# Antibody substitutions against a Not-complex component

The target is a Not-complex component from *Haematococcus lacustris*, possibly a single domain of it.

Target sequence: MDPECLFFAFYFQPDSLQQYLAAHELKRQSWRFHKQHNAWFQRFTEPQITSEEYEQGAYVYFDYNIVHDDLQTGWCYRRKENFTFRYDALEDELRTQS

Starting antibody Fv, with each chain numbered sequentially: VH: QVQLQESGPGLVAPSQSLSITCTVSGFSLTKYVVNWVRQPPGKGLEWLGMIIYNDFTNYNSALKSRLSISKDNSKSQVFLKMNSLHTDDTARYYCARQLSSGLLYWGQGTTLTVSS VL: DIVLTQSPASLSASVGETVTITCRASGNIYGELAWYQQKQGKSPQLLVYSSSKLADGVPSRFSGSGSGTQYSLKINSLQPEDFGSYYCQHGYELPLTFGGGTKLEIK

The two are predicted to dock like this:
């Protein structure tokens, strides 16, 4: 399935079967949801640091905001270097109708 | 020692498809990102796309309908395919390994000429 | 997509001079900018990444600076081997893009 369709279903069809199926498929494609950023991340490269509490490295994430900041729009993939992904921020269970 | 080497057909007719192979050594495709870049004669560099460990790809916005990047980790090869060739696709095609925000290791490039 | 605009498009300078090339981004790239040197008939070579970090083996006469949307490459005391083309490239947003290039020629 086209990843853009998955992000659309996830962000614009909340509390639907489509949202649940989109999250399931994104997790299958190695995306992980970060609860505080409200965004899907995946590793760009192998993490430089890995521990029981976090990993750190370069990631790709999908910026769901239509307007990102003063000079640019969102709804695109972005890279983030030297990012600490704490595992306590990870949403790692699928929820039906959440 | 990190090396990348491109190989391709050299000369192709318009409307046909391009297939170029990047053979890498000195690093694993499961750990590093490979990018494709082209340069028309006498012109600047144009980013075509990239592939990461899990086959996630991203492409040049103007070309994405004609581009496909894939890889075979066990053969240490990355593949670039481009359909529906035009004469303005004539260029030198490079593969390059990413370091941080830039491309550190480049192949020597392979020239594609699209001509009748 | 983020567009990178390089200036100048071409530049003539003498050995020993100091030159500065600029790269302006159409949106904030948060320092994720690289600079390349390309000599005629050769592959590009990475000079600077993350706006100001020199790649291994690059002479200290090269330096990068900038933030936000404005970035510069400075070459102190030009040497004969520094003539060629220079490109900027951002790594913040996908797709990645290059600037249009700057040709540096001997005066």
């Amino acid at each position: 399935m086209d990843p853009e369709c998955l992000f659309f279903a996830f962000y614009f069809q909340p509390d639907s079967l489509q949202q649940y199926l989109a999250a399931h498929e994104l997790k299958r494609q190695s995306w992980r949801f970060h609860k505080q950023h409200n965004a899907w991340f995946q590793r760009f490269t192998e993490p430089q640091i890995t521990s029981e509490e976090y990993e750190q490295g370069a990631y790709v994430y999908f910026d769901y905001n239509i307007v990102h900041d003063d000079l640019q729009t969102g709804w695109c993939y972005r890279r983030k270097e030297n990012f600490t992904f704490r595992y306590d921020a990870l949403e790692d269970e699928l929820r039906t109708q959440s | 020692q990190v090396q990348l080497q491109e190989s391709g057909p050299g000369l192709v007719a318009p409307s046909q498809s391009l297939s170029i192979t990047c053979t890498v050594s000195g690093f694993s495709l499961t750990k590093y990102v490979v990018n494709w870049v082209r340069q028309p004669p006498g012109k600047g560099l144009e980013w075509l796309g990239m592939i990461i460990y899990n086959d996630f790809t991203n492409y040049n916005s103007a070309l994405k309908s004609r581009l496909s990047i894939s890889k075979d980790n066990s053969k240490s090869q990355v593949f670039l395919k481009m359909n529906s060739l035009h004469t303005d696709d004539t260029a030198r095609y490079y593969c390059a390994r990413q370091l941080s925000s830039g491309l550190l290791y480049w192949g020597q490039g392979t020239t594609l000429t699209v001509s009748s | 997509d983020i567009v990178l605009t390089q200036s100048p498009a071409s530049l003539s300078a003498s050995v020993g001079e100091t030159v500065t090339i600029t790269c302006r981004a159409s949106g904030n790239i948060y320092g994720e900018l690289a600079w390349y040197q390309q000599k005629q008939g050769k592959s590009p070579q990475l000079l600077v990444y993350s706006s100001s970090k020199l790649a291994d083996g690059v002479p200290s006469r090269f330096s990068g600076s900038g933030s936000g949307t404005q970035y510069s490459l400075k070459i102190n005391s030009l040497q004969p081997e520094d003539f060629g083309s220079y490109y900027c490239q951002h790594g913040y947003e996908l797709p990645l893009t290059f600037g249009g290039g700057t040709k540096l020629e001997i005066k």

All structures here, and the effect of every substitution, come from computational prediction rather than measurement.

## VH serine 100 to aspartate

How does an acid fare at this CDR-H3 position?

It is predicted to weaken binding. In the parent, VH Ser100 hydrogen-bonds to target Glu81 and, through the backbone, to target Arg79. The candidate has no reliable pose, but repulsion from Glu81 is a plausible cause.

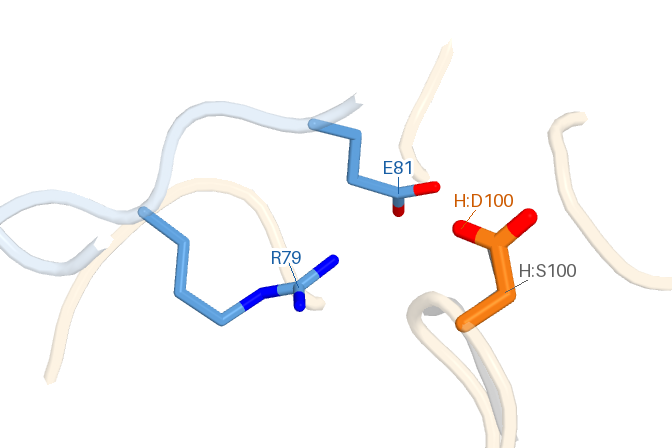
VH serine 100 to aspartate, overlaid on the parent's pose near target Arg79 and Glu81, with the old side chain gray, the new one orange and target residues blue. These views use one predicted model apiece and draw its polar contacts as dashes; the discussion ignores those that don't recur across predictions.

## VH serine 101 to aspartate

What about the same substitution one residue along?

The predicted loss is large. VH Ser101 makes a backbone hydrogen bond to target Glu81, so aspartate may again bring like charges together. The model cannot place this candidate with confidence.

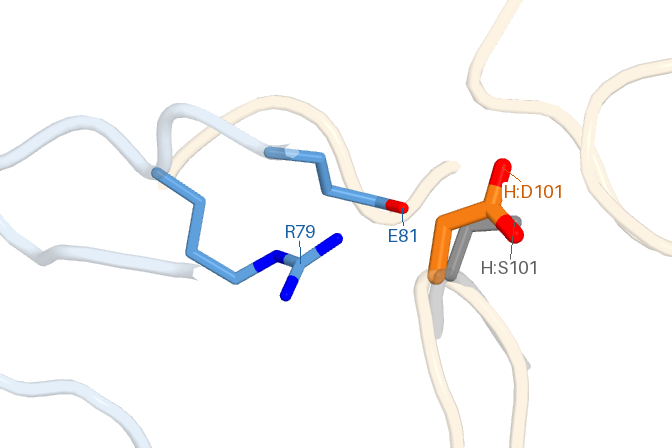
VH serine 101 to aspartate, overlaid on the parent's pose near target Arg79 and Glu81.

## VH isoleucine 52 to leucine, VL tyrosine 92 to glutamate

What follows from changing CDR-H2 and CDR-L3 together?

The calculation strongly disfavors the pair. VH Ile52 rests against target Phe44, while VL Tyr92 lies along target Arg78 and pairs backbones with Arg79. With no dependable pose, neither substitution can be singled out.

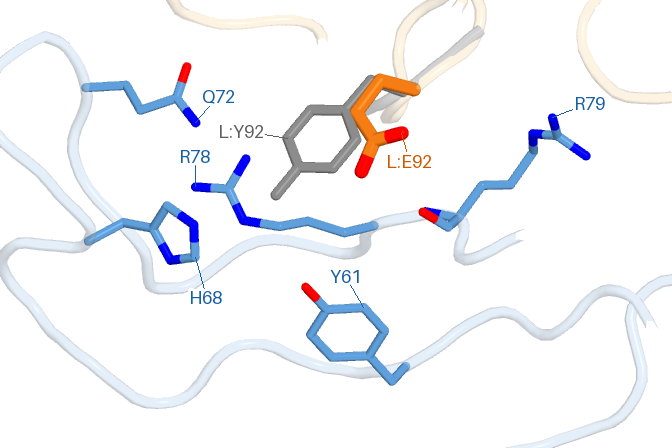
VL tyrosine 92 to glutamate, overlaid on the parent's pose near target Arg78 and Arg79.

## VH isoleucine 52 to valine, VL asparagine 28 to glutamine and leucine 94 to valine

How do three chemically conservative substitutions fare?

This candidate is much less likely to bind, by the model, and its pose is uncertain. The valines shorten side chains that meet the target: VH Ile52 at Phe44, and VL Leu94 at Val60 and Tyr77. Lost packing could be responsible, though VL Asn28, which has a backbone hydrogen bond to target Gln72, also changes.

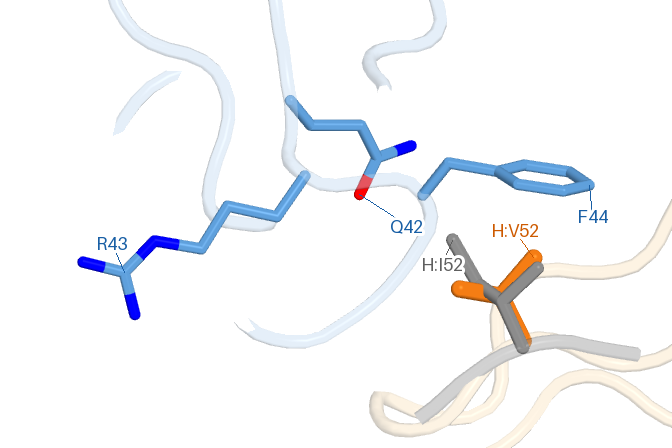
VH isoleucine 52 to valine, overlaid on the parent's pose near target Gln42, Arg43 and Phe44.

## VH tyrosine 53 to phenylalanine

What does removing a hydroxyl from CDR-H2 do?

It is predicted to be deleterious, and no trustworthy pose emerges. VH Tyr53 leans on target Arg43 without hydrogen-bonding to it, so the contacts do not explain the loss.

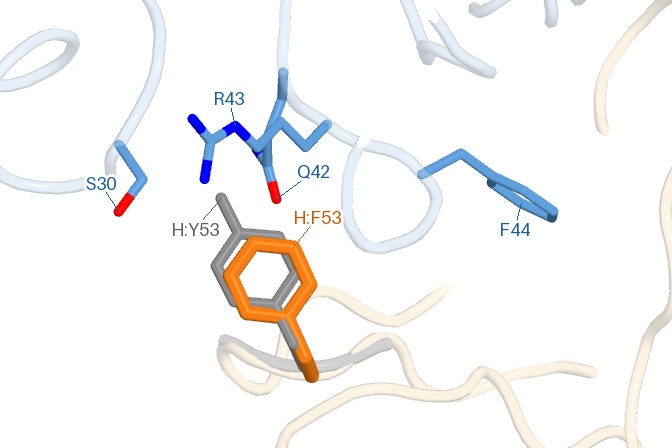
VH tyrosine 53 to phenylalanine, with target Gln42, Arg43 and Phe44.

## VH phenylalanine 56 to arginine and serine 100 to glutamine, VL tyrosine 30 to glycine

How does a candidate altered in three loops compare?

It is predicted to weaken binding greatly and cannot be placed reliably. VH Phe56 nestles against target Trp31, Gln42 and Tyr77, a largely aromatic patch that may suit arginine poorly. However, the candidate also replaces VH Ser100, a partner of target Glu81, and VL Tyr30, which grazes target Gln72.

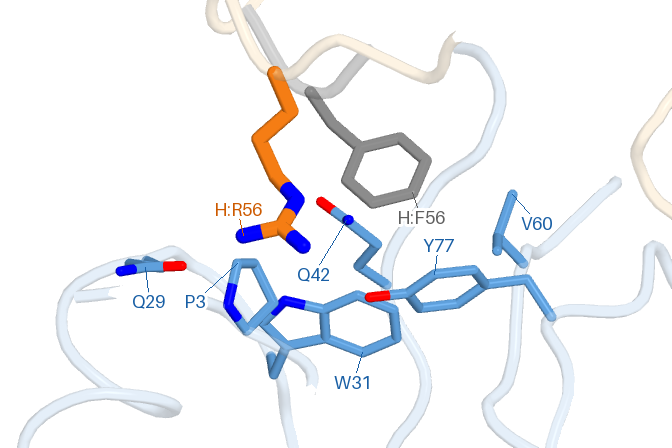
VH phenylalanine 56 to arginine, overlaid on the parent's pose near target Trp31, Gln42 and Tyr77.

## VL tyrosine 92 to isoleucine

What happens with an aliphatic side chain at this CDR-L3 position?

A large loss is predicted, with the pose unresolved. Isoleucine offers target Arg78 neither a flat ring nor an opposite charge, which may make it a poor neighbor.

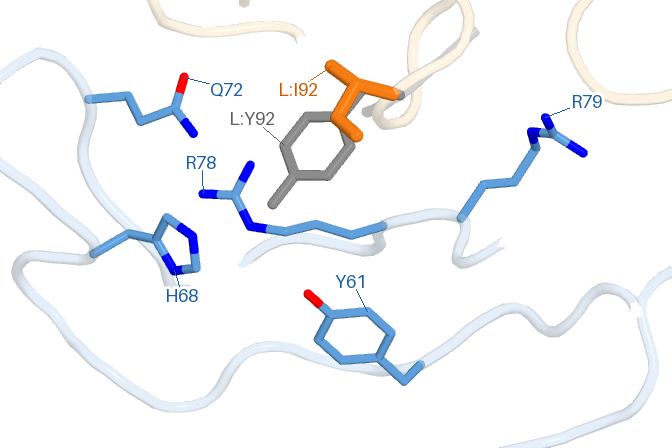
VL tyrosine 92 to isoleucine, overlaid on the parent's pose near target Arg78 and Arg79.

## VL glycine 91 to aspartate and tyrosine 92 to glutamate

How do adjacent acids fare in CDR-L3?

They are predicted to strengthen binding, and this candidate becomes the parent. VL Asp91 adds packing and a salt bridge with target Arg79, while VL Glu92 trades ring packing for a salt bridge with target Arg78. Both keep their backbone bonds to Arg79, though VH Ser101 loses its bond to target Glu81.

Charge complementarity probably helps, but the credit cannot be divided. The earlier loss involving Glu92 may have come from the accompanying VH Leu52.

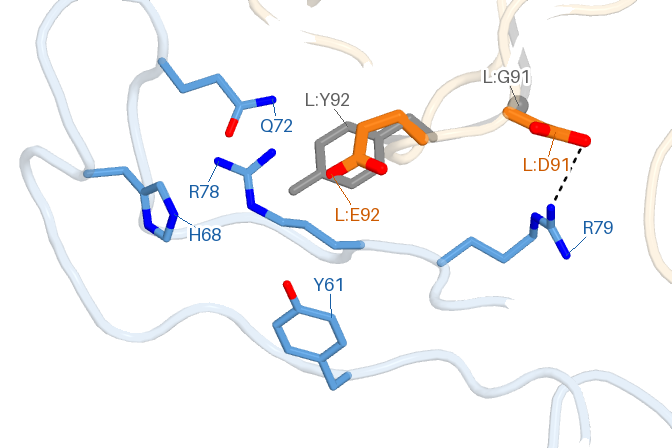
VL glycine 91 to aspartate and tyrosine 92 to glutamate, with target Arg78 and Arg79.

## VH tyrosine 32 to aspartate, VL aspartate 91 to alanine and glutamate 93 to tyrosine

What comes of removing two CDR-L3 acids and adding one to CDR-H1?

The calculation favors this candidate, and all three substitutions carry forward. VL Tyr93 gives up a salt bridge to target Arg78 but spreads across Thr73, Cys76 and Arg78. VL Ala91 keeps only the backbone bond to target Arg79, and VH 32 has no consistent contact before or after. Backbone bonds from VH Ser100 to target Arg79 and VL Asn28 to target Gln72 disappear.

Broader packing may outweigh these losses, although no substitution is isolated.

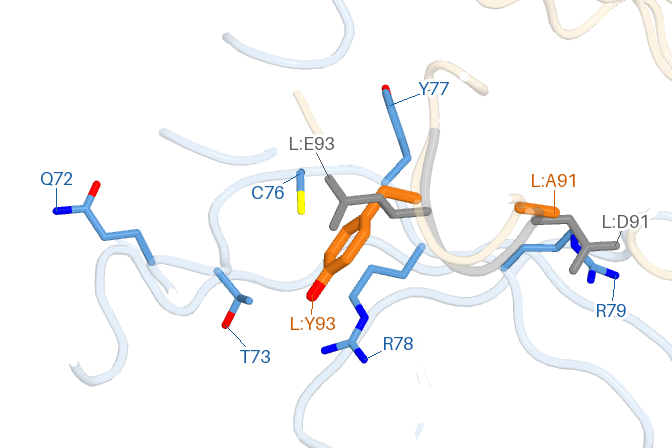
VL aspartate 91 to alanine and glutamate 93 to tyrosine, with target Thr73, Cys76, Arg78 and Arg79.

## VH glutamine 98 to tryptophan and serine 100 to tryptophan, VL asparagine 28 to isoleucine

What is the effect of more hydrophobic bulk?

The model finds binding less likely. VH Trp98 keeps the contact with target Phe44 and reaches Arg79, and VL Ile28 packs and pairs backbones with target Leu71. VH Trp100, however, only brushes the target and loses serine's hydrogen bond to Glu81, which may offset the new contacts.

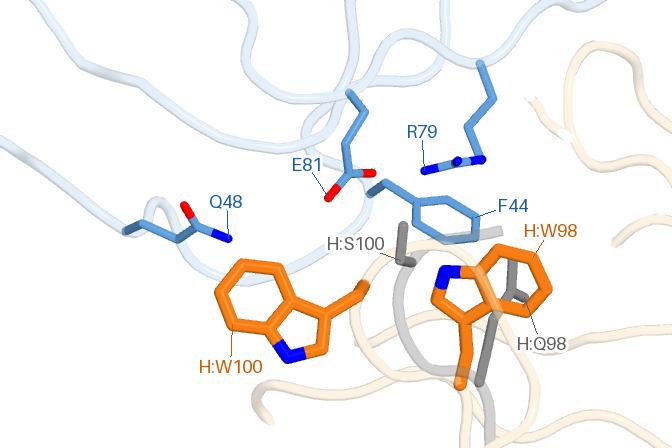
VH glutamine 98 and serine 100 to tryptophan, with target Phe44, Gln48, Arg79 and Glu81.

## VL glutamate 92 to tyrosine

What happens when the original residue returns?

The reversion is predicted to be strongly deleterious and leaves no reliable pose. It removes the salt bridge to target Arg78, which may matter especially now that VL 91 and 93 are uncharged.

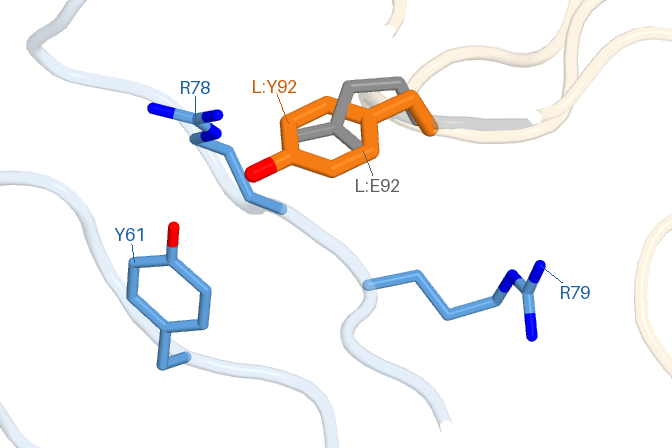
VL glutamate 92 to tyrosine, overlaid on the parent's pose near target Tyr61, Arg78 and Arg79.

## VH serine 100 to asparagine, VL serine 50 to threonine and leucine 94 to asparagine

How does this set of polar substitutions compare?

It brings a large predicted loss and an uncertain pose. A polar VL Asn94 may sit poorly where leucine covers target Val60 and Tyr77. Both serines lie by target Glu81, VH Ser100 bonding to it and VL Ser50 just reaching it, so their replacements could also contribute.

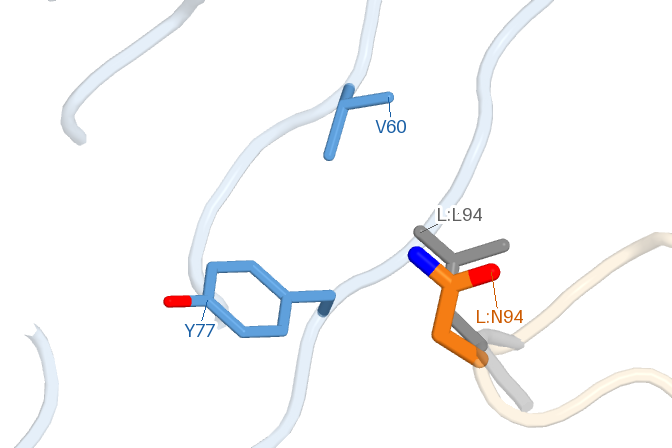
VL leucine 94 to asparagine, overlaid on the parent's pose near target Val60 and Tyr77.

## VH tyrosine 53 to valine and serine 100 to aspartate

What do these CDR-H2 and CDR-H3 substitutions do together?

The pair is predicted to be neutral, so the parent stays. VH Val53 extends tyrosine's contact with target Arg43 to Phe44 and Thr45. VH Asp100 forms a salt bridge with target Arg79 but sits close to the like-charged Glu81. Since aspartate alone was disfavored earlier, opposing effects may be cancelling.

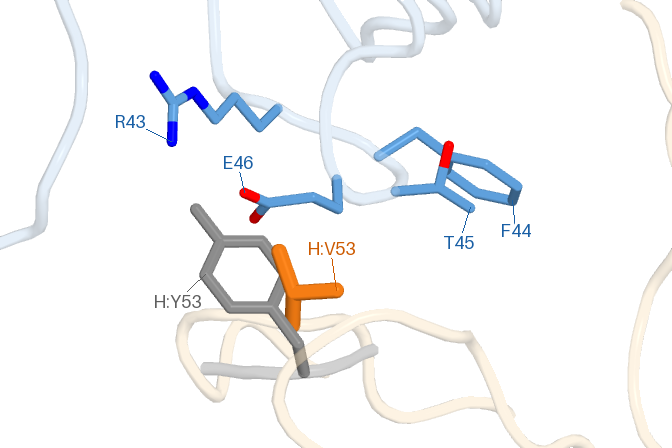
VH tyrosine 53 to valine, with target Arg43, Phe44, Thr45 and Glu46.

## VL leucine 94 to methionine

How does a longer, unbranched side chain fare here?

The calculation disfavors it. VL Met94 retains leucine's packing on target Val60 and Tyr77 and its backbone pairing with Tyr77, and also reaches Phe44. The contacts do not explain the loss, though methionine's flexibility may carry a cost.

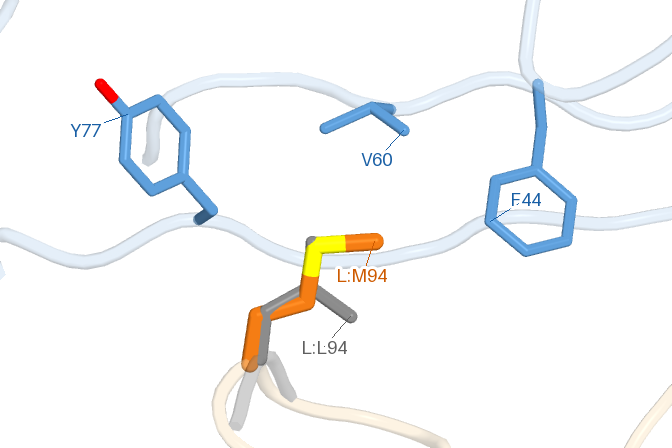
VL leucine 94 to methionine, with target Phe44, Val60 and Tyr77.

## VH valine 33 to isoleucine

What difference does one extra carbon make in CDR-H1?

The candidate is far less likely to bind, by the model, and has no settled pose. VH Val33 already touches target Phe44, so there may be no room for more.

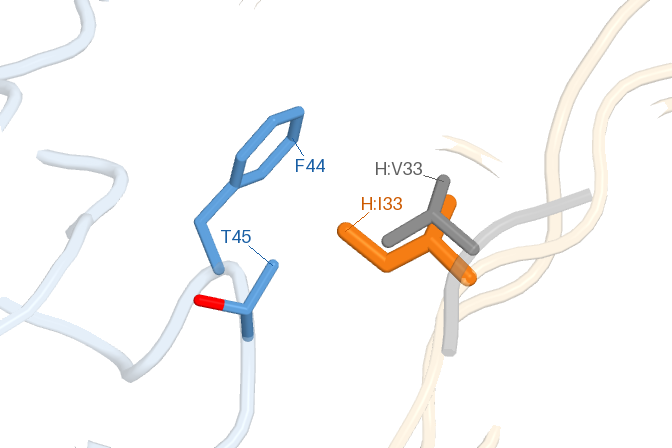
VH valine 33 to isoleucine, with target Phe44 and Thr45.

## VH isoleucine 52 to glutamine

What does an amide do at this CDR-H2 position?

It is predicted to weaken binding sharply, leaving the pose in doubt. Glutamine probably matches the ring of target Phe44 less well than isoleucine. The earlier losses involving leucine and valine hint that shape matters too, though those candidates carried other substitutions.

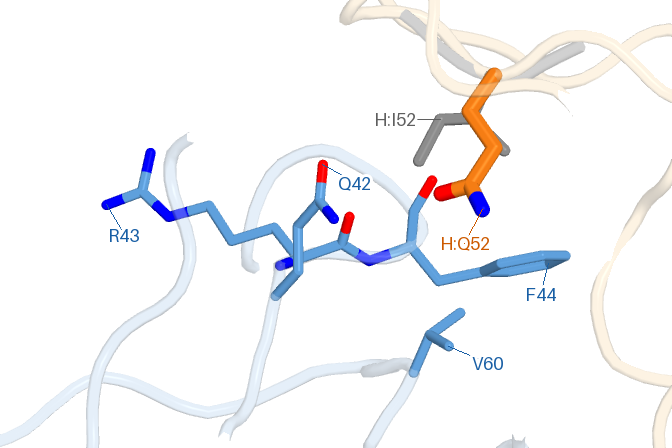
VH isoleucine 52 to glutamine, overlaid on the parent's pose near target Gln42, Phe44 and Val60.

## VH tyrosine 53 to valine

How does this substitution fare by itself?

It is predicted to be beneficial and joins the parent. VH Val53 again contacts target Arg43, Phe44 and Thr45. Nearby, VH Lys31 gains backbone pairing with target Glu46, VH Ile52 reaches target Gln42, and VH Asn54 swaps its hydrogen bond to Gln42 for packing on target Ser30.

The smaller side chain may let the loops settle closer. The result also suggests that Asp100 masked this gain earlier.

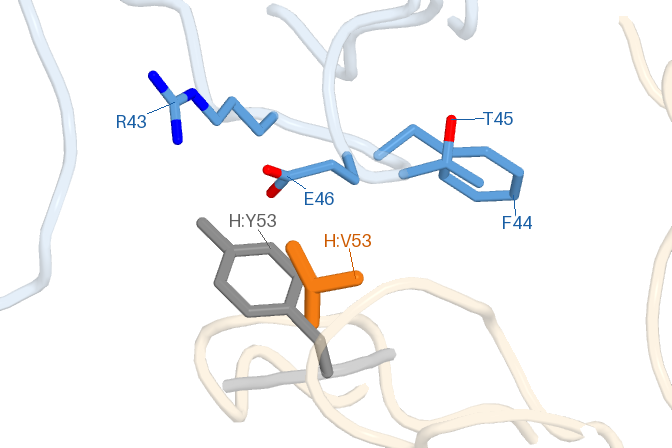
VH tyrosine 53 to valine, with target Arg43, Phe44, Thr45 and Glu46.

## VH asparagine 54 to lysine and serine 100 to aspartate

What follows from adding opposite charges to separate loops?

The calculation strongly disfavors them. VH Lys54 keeps the contact with target Ser30 and adds Gln42, but finds no acidic partner. VH Asp100 exchanges the hydrogen bond to target Glu81 for a like-charge approach, and makes a backbone bond to Arg79 without a salt bridge. Repulsion probably contributes, though lysine's share is unknown.

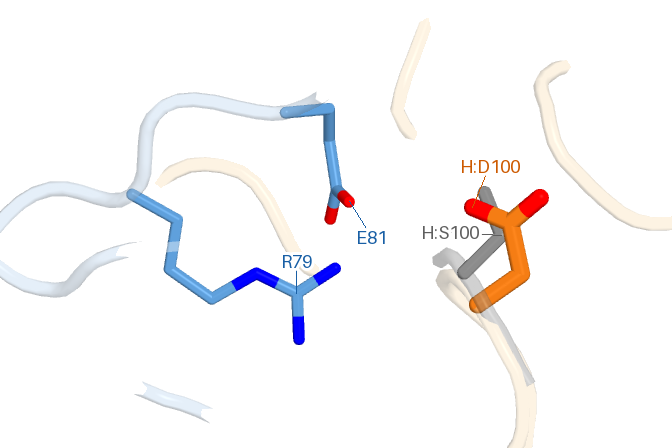
VH serine 100 to aspartate, with target Arg79 and Glu81.

## What the predictions favor

The best design carries VH Asp32 and Val53 with VL Ala91, Glu92 and Tyr93. It is far more likely to bind than the start, by the model, and its interface is predicted with moderate confidence.

Final sequences: VH: QVQLQESGPGLVAPSQSLSITCTVSGFSLTKDVVNWVRQPPGKGLEWLGMIIVNDFTNYNSALKSRLSISKDNSKSQVFLKMNSLHTDDTARYYCARQLSSGLLYWGQGTTLTVSS VL: DIVLTQSPASLSASVGETVTITCRASGNIYGELAWYQQKQGKSPQLLVYSSSKLADGVPSRFSGSGSGTQYSLKINSLQPEDFGSYYCQHAEYLPLTFGGGTKLEIK

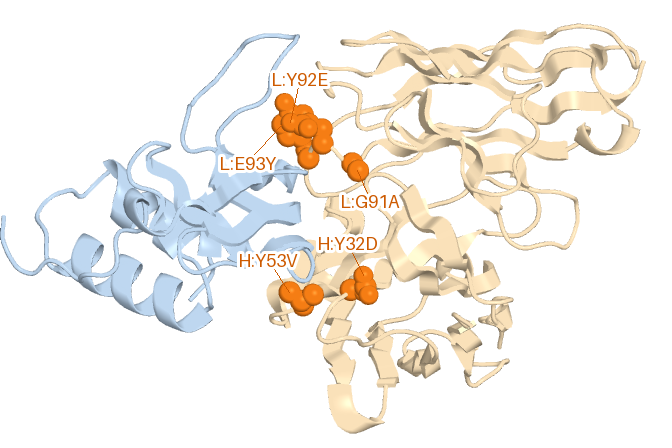
The final complex, with the target pale blue, the antibody pale orange and side chains that differ from the start as orange spheres.

Around target Phe44, the predictions favor closely fitted aliphatic side chains: VH Val33, Ile52 and Val53, supported by VH Met50 and Gln98. VH Phe56 supplies a ring against target Trp31 and Tyr77, although it is never varied alone.

Along the target strand from Cys76 to Arg79, they favor CDR-L3 backbone pairing, an acid at VL 92 for Arg78, and leucine at VL 94 for Val60 and Tyr77. A small VL 91 and an aromatic VL 93 fit this arrangement, and VL Glu32 provides a salt bridge to Arg79. Beside target Glu81, the small, neutral serines at VH 100 and 101 are preferred.

The calculation argues against acids at those serines, extra bulk at VH 33, a polar VH 52 and an uncharged VL 92 in the final loop. Additional contacts alone, as with VL Met94, do not ensure a predicted gain.